# Editing a minibinder against thioredoxin 2

The target is thioredoxin 2 from Escherichia coli O6:H1.

Target sequence: MNTVCTHCQAINRIPDDRIEDAAKCGRCGHDLFDGEVINATGETLDKLLKDDLPVVIDFWAPWCGPCRNFAPIFEDVAQERSGKVRFVKVNTEAERELSSRFGIRSIPTIMIFKNGQVVDMLNGAVPKAPFDSWLNESL

Starting minibinder: DRLLDRIFRYFGLDGRQRRRFRRFYDRHGLEDFVRLRYDDYRRQFPDDPRRQFELIAEFFRSLFRIWRREQ

Predicted structure:
């Protein structure tokens, strides 16, 4: 499978059965699967969406209380699903073009991408168990 | 919960569906999440209670999808 390095955006080919073998990017040496939520900008998001793994994006803003309450849940799930799903966040205050492009009308909004296309979205934060359930059914 | 009853009427849930969804809603502590989100809509659109309701109803549409998948 092909995956995108979260540090340098180089495409890396990994055998599907070796994802958990602590793979490193062939270009920059950064761990490909460190369980971190990736901050994306207008300059990096399209590259990140080329990943063969599903990409889950949290669209948020610093002034949004519900967004801040959800962030730890999103981070926990990102750690648990490292190597299986990419977890990305977009600051809608900093990335107005991305917010407009994806039609974000309320925050937080969570979107699931497969093969560069939106396949599902959730208009709001939920507790971890329902969030996990939603991911399991949509991924 | 007056909001929840209004949502049930808006989406046309029958008595069995309402009882089952309430169990899901209570089990996952969703009341607090819904309240925070609705209060945020009230702050964003203070003069537009129709818009506030339409937005929270869209959130409930997502919750119903999750609930039905767990059934």
């Amino acid at each position: 499978m092909n995956t995108v390095c979260t540090h340098c955006q180089a495409i890396n080919r990994i055998p599907d059965d070796r994802i958990e073998d602590a793979a490193k990017c062939g270009r920059c040496g950064h761990d490909l699967f460190d369980g971190e939520v990736i901050n994306a900008t207008g300059e990096t998001l399209d590259k990140l969406l080329k990943d063969d793994l599903p990409v889950v994006i949290d669209f948020w803003a610093p002034w949004c209380g519900p967004c801040r309450n959800f962030a730890p849940i999103f981070e926990d799930v990102a750690q648990e699903r490292s190597g299986k799903v990419r977890f990305v966040k977009v600051n809608t205050e900093a990335e107005r073009e991305l917010s407009s492009r994806f039609g974000i009308r309320s925050i937080p909004t969570i979107m699931i991408f497969k093969n560069g296309q939106v396949v599902d979205m959730l208009n709001g934060a939920v507790p971890k168990a329902p969030f996990d359930s939603w991911l399991n059914e949509s991924l | 919960d007056r909001l929840l009853d209004r949502i049930f009427r808006y989406f046309g849930l029958d008595g069995r569906q309402r009882r089952r969804f309430r169990r899901f809603y209570d089990r996952h502590g969703l009341e607090d999440f819904v309240r925070l989100r609705y209060d945020d809509y009230r702050r964003q659109f203070p003069d537009d209670p129709r818009r506030q309701f339409e937005l929270i109803a869209e959130f409930f549409r997502s919750l119903f999808r999750i609930w039905r998948r767990e059934q």

All structures and binding changes here are predicted by a computational model, not measured.

## Variant 1: H28F and F33M

In which direction do binder edits H28F and F33M push predicted binding?

Result: Downward. Position 28 in helix 2 becomes more hydrophobic, while position 33 in helix 3 trades its ring for a flexible chain. The model cannot reliably place either design on the target, so contacts offer no explanation. The starting design remains the current lead.

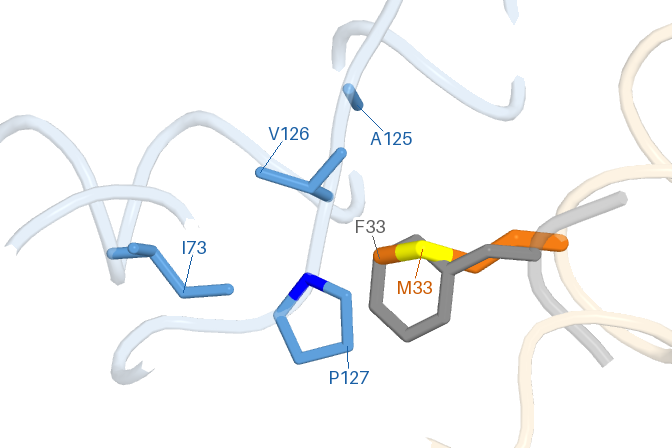
Binder edit F33M near target I73, V126 and P127, with the old side chain gray, the new one orange and target residues blue. These views use one predicted model apiece and draw its polar contacts as dashes; a bond that most other predictions lack is treated as absent in the text.

## Variant 2: F33L and I66W

Is predicted binding increased, decreased or unchanged by F33L and I66W?

Result: Decreased. Helix 3 loses an aromatic ring and helix 4 gains a bulky one. With the docking still uncertain, neither edit can be singled out.

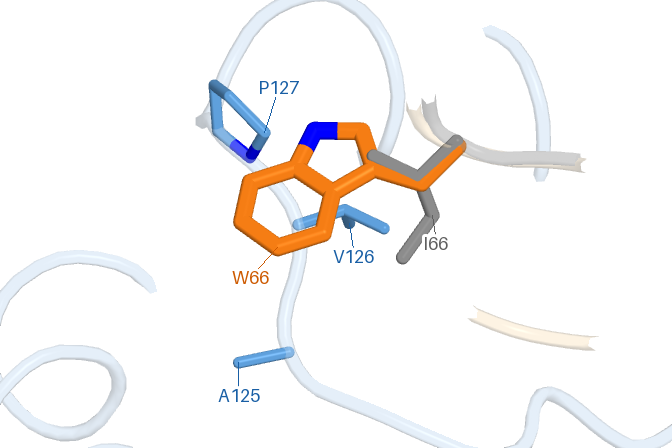
Binder edit I66W near target A125, V126 and P127, with the old binder superimposed on the new pose.

## Variant 3: L30Y, F59Y and R69Y

True or false: with L30Y, F59Y and R69Y, the binder is predicted to bind less well than the current lead?

Result: False; it is expected to bind about as well. Adding tyrosines to helices 3 and 4 yields no dependable binding mode, and they are not kept.

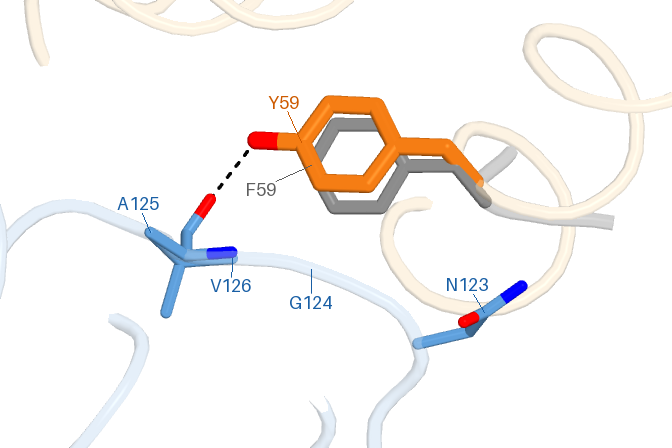
Binder edit F59Y near target N123, G124, A125 and V126.

## Variant 4: L30F and R65W

In what direction, if any, would L30F and R65W move predicted binding?

Result: Downward. Both edits add aromatic rings, and R65W removes a positive charge from helix 4. The interface remains too uncertain to suggest a cause.

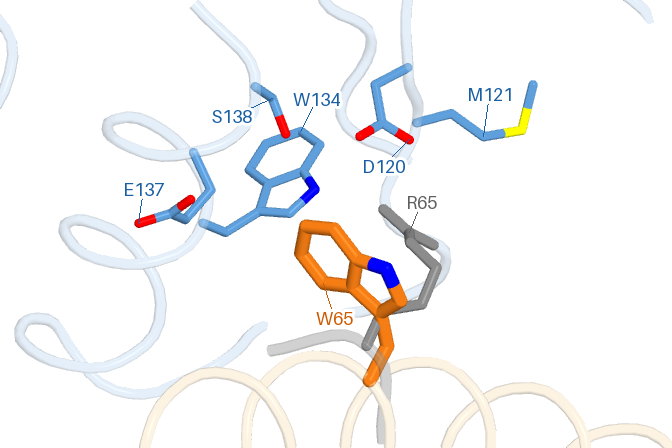
Binder edit R65W near target D120, M121 and W134.

## Variant 5: H28I and I66Y

In which direction do H28I and I66Y push modelled binding?

Result: Downward. Position 28 takes a branched hydrophobic side chain, and position 66 exchanges one for a larger ring. There are no trustworthy contacts to compare.

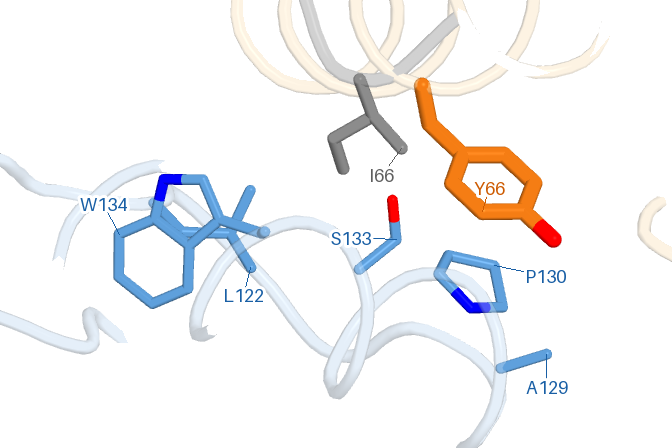
Binder edit I66Y near target L122, P130 and W134.

## Variant 6: L30T, F33M and E70H

Do L30T, F33M and E70H leave predicted binding increased, decreased or unchanged?

Result: Decreased. Position 30 becomes smaller and more polar, 33 loses its ring and 70 loses its negative charge. The binder's placement is again unresolved, as is the reason for the decline.

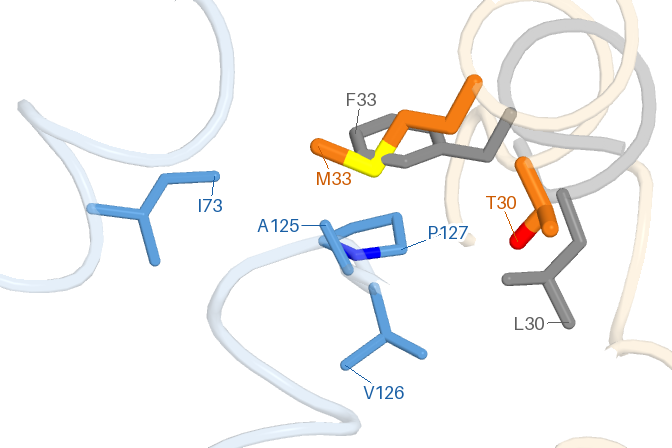
Binder edits F33M and L30T near target I73, V126 and P127.

## Variant 7: H28I, F33Y and S62P

True or false: with H28I, F33Y and S62P, predicted binding falls below that of the current lead?

Result: True; it is expected to bind less well. Proline lacks a backbone amide hydrogen and might disturb helix 4, but S62P is not tested alone and no reliable contacts support that inference.

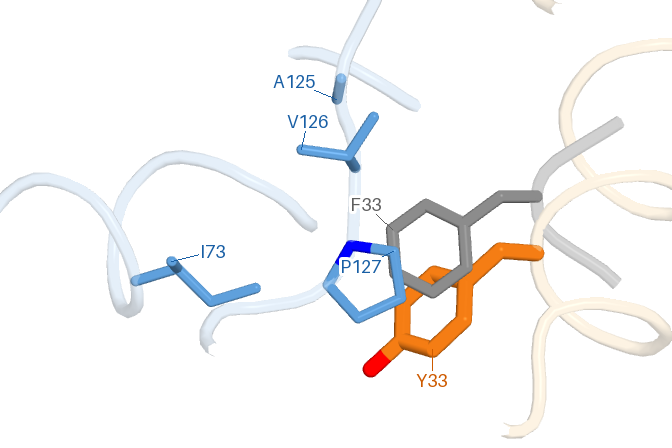
Binder edit F33Y near target I73, A125, V126 and P127.

## Variant 8: E58M and R65K

In what direction, if any, would E58M and R65K move predicted binding?

Result: Upward. This variant becomes the current lead and, unlike the starting design, has a well-defined docking position. On helix 4, M58 rests against target N123. Binder K65 forms a salt bridge with target D120 and a hydrogen bond to the backbone of target M121.

Methionine may settle against this surface more easily than charged glutamate, while lysine keeps a positive charge opposite the aspartate. The credit belongs to the pair.

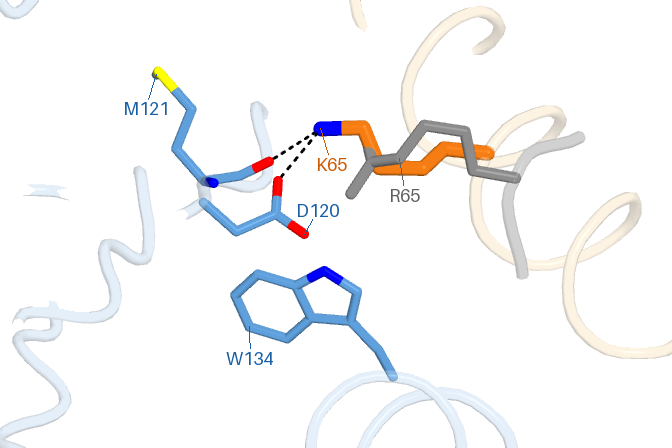
Binder edit R65K near target D120, M121 and W134.

## Variant 9: H28L, F59Y and R69N

In which direction do H28L, F59Y and R69N push predicted binding?

Result: Downward, so the current lead stays. In that design, binder H28 touches target P130, and F59 lies against target G124 and A125. Binder R69 forms a salt bridge with target D120, contacts E137 and hydrogen-bonds to S138.

The edited binder can no longer be placed reliably. Short, neutral asparagine cannot replace arginine's salt bridge, which may contribute, although the other edits could matter too.

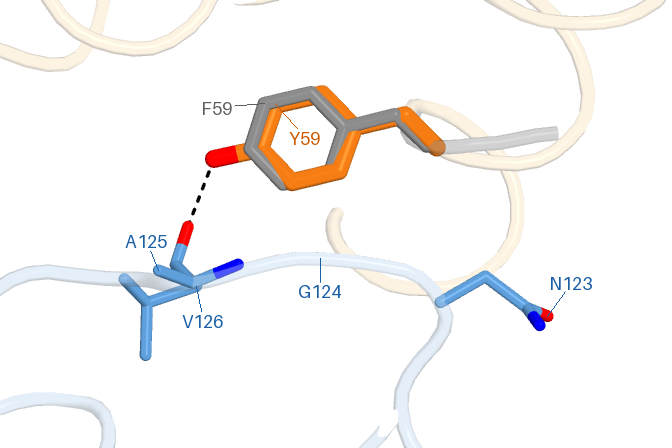
Binder edit F59Y near target N123, G124, A125 and V126.

## Variant 10: R37E, D40Y and K65R

Is predicted binding increased, decreased or unchanged by R37E, D40Y and K65R?

Result: Greatly increased, and all three edits carry forward. On helix 3, D40 touches only target P66, whereas Y40 also reaches C64 and I107. Binder E37 keeps the contact with target P66 but loses R37's hydrogen bond to the I107 backbone. Binder R65 preserves the interactions of K65.

Elsewhere, binder F33 gains contact with target I73 and binder L36 with target N69, while binder I66 leaves target V126. Tyrosine covering a nonpolar patch is a plausible source of the gain, though it is not isolated.

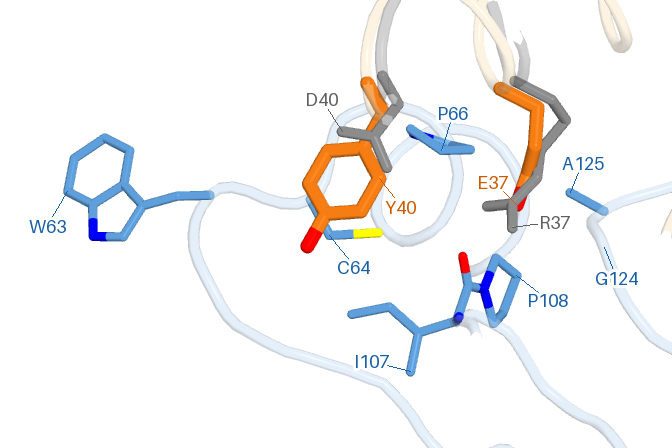
Binder edits R37E and D40Y near target C64, P66 and I107.

## Variant 11: E37Q, R65K and E70Q

True or false: with E37Q, R65K and E70Q, the binder is predicted to bind less well than the current lead?

Result: False; it is expected to bind better and becomes the current lead. Binder Q37 stays against target P66 and restores the hydrogen bond to the I107 backbone. Binder K65 retains target partners D120 and M121, and Q70 hydrogen-bonds to target S133 as E70 does.

Glutamine can donate a hydrogen bond where charged glutamate cannot, which may explain the benefit. Removing negative charge or returning to lysine could also contribute.

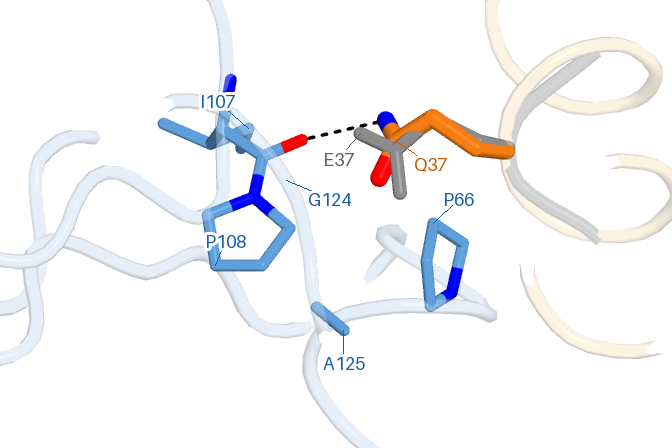
Binder edit E37Q near target P66, I107 and P108.

## Variant 12: Q37Y, M58Q and S62Q

In what direction, if any, would Q37Y, M58Q and S62Q move predicted binding?

Result: Sharply downward, and the edits are dropped. Binder Y37 spreads from target P66 to P108, G124 and A125, hydrogen-bonding to the backbone of A125 instead of I107. Binder M58, now beside target R105 in the current lead, gives way to a glutamine touching N123. Binder Q62 contacts target L122 and N123 but lacks serine's hydrogen bond to the N123 backbone.

Binder Y40 and Q44 gain target W63, and F59 gains target V126. However, binder F33, Y40 and Y41 lose target I73, I107 and S106, respectively. Larger side chains at 37 and 62 may force a poorer fit despite the new contacts.

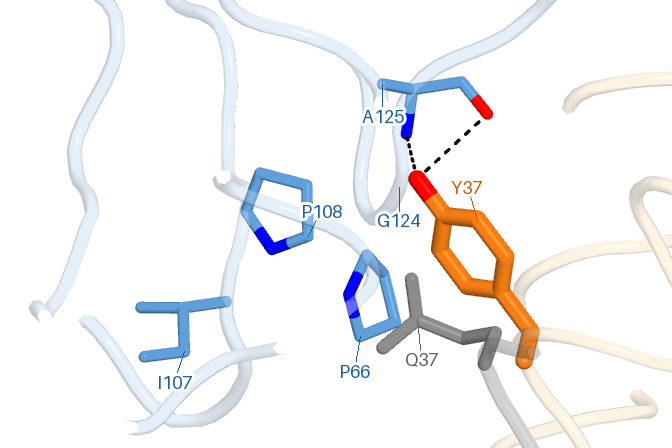
Binder edit Q37Y near target P66, I107, P108 and A125.

## Variant 13: H28F, Y40D and S62Q

In which direction do H28F, Y40D and S62Q push modelled binding?

Result: Steeply downward, leaving the current lead in place. Binder F28 adds target A129 to its P130 contact. Binder D40 keeps target P66 but gives up C64 and I107, and Q62 keeps target L122 but loses the N123 backbone bond.

Binder Q44, F59 and R69 gain contacts, while Y41 and M58 lose theirs and K65 loses its hydrogen bond to target M121. The decline fits a preference for tyrosine at 40, but S62Q appears in both large losses and may share responsibility.

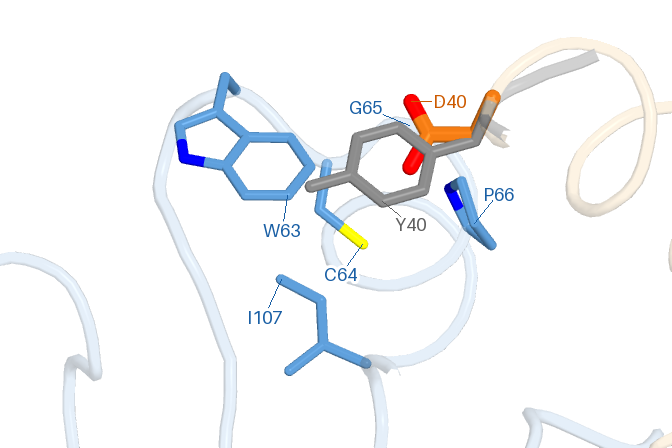
Binder edit Y40D near target C64, P66 and I107.

## Variant 14: F33Y and Y41N

Do F33Y and Y41N leave predicted binding increased, decreased or unchanged?

Result: Essentially unchanged, so the current lead stays. Binder Y33 keeps target A125, V126 and P127 but loses I73. Binder N41 has no consistent partner, whereas Y41 touches target S106. Meanwhile, binder E54 gains a salt bridge with target R105, and S62 gains packing against target N123. The lost contacts may be minor, or the gains may offset them.

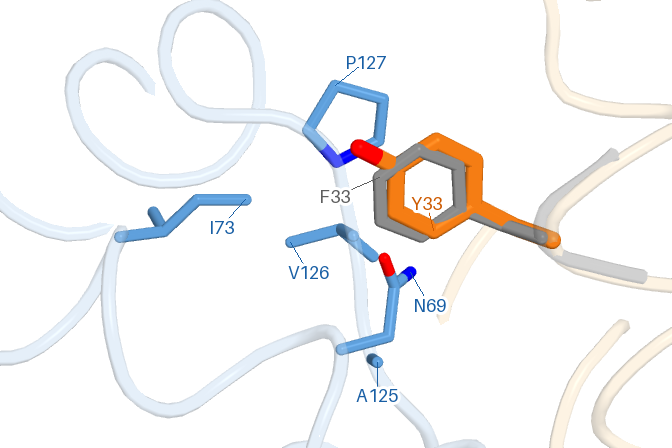
Binder edit F33Y near target I73, A125, V126 and P127.

## What this target wants from a binder

Variant 11 is the best overall, with predicted binding far better than at the start. Its net edits are R37Q, D40Y, E58M, R65K and E70Q.

Final sequence: DRLLDRIFRYFGLDGRQRRRFRRFYDRHGLEDFVRLQYDYYRRQFPDDPRRQFELIAMFFRSLFKIWRRQQ

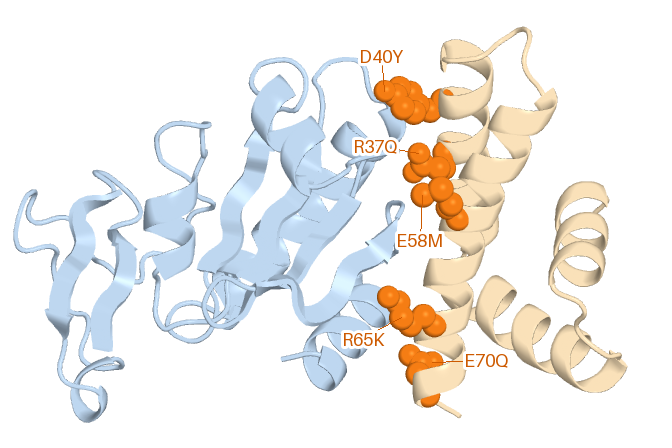
The whole final complex, with the target pale blue, the binder pale orange and side chains that differ from the start as orange spheres.

On binder helix 3, the predictions favor tyrosine at 40 against target C64, P66 and I107, and glutamine at 37 reaching the I107 backbone. A ring at 33 covers target A125 through P127, while Y41 appears more replaceable.

On helix 4, they favor methionine at 58, nonpolar packing from F59 and I66, and a small hydrogen-bonding residue at 62 beside target N123. Positive side chains at 65 and 69 pair with target D120, and polar Q70 meets target S133.

The predictions weigh against aspartate at 40, tyrosine at 37, glutamine or proline at 62, and removing the charge at 65 or 69. Because every variant combines edits, each single-position preference remains an inference.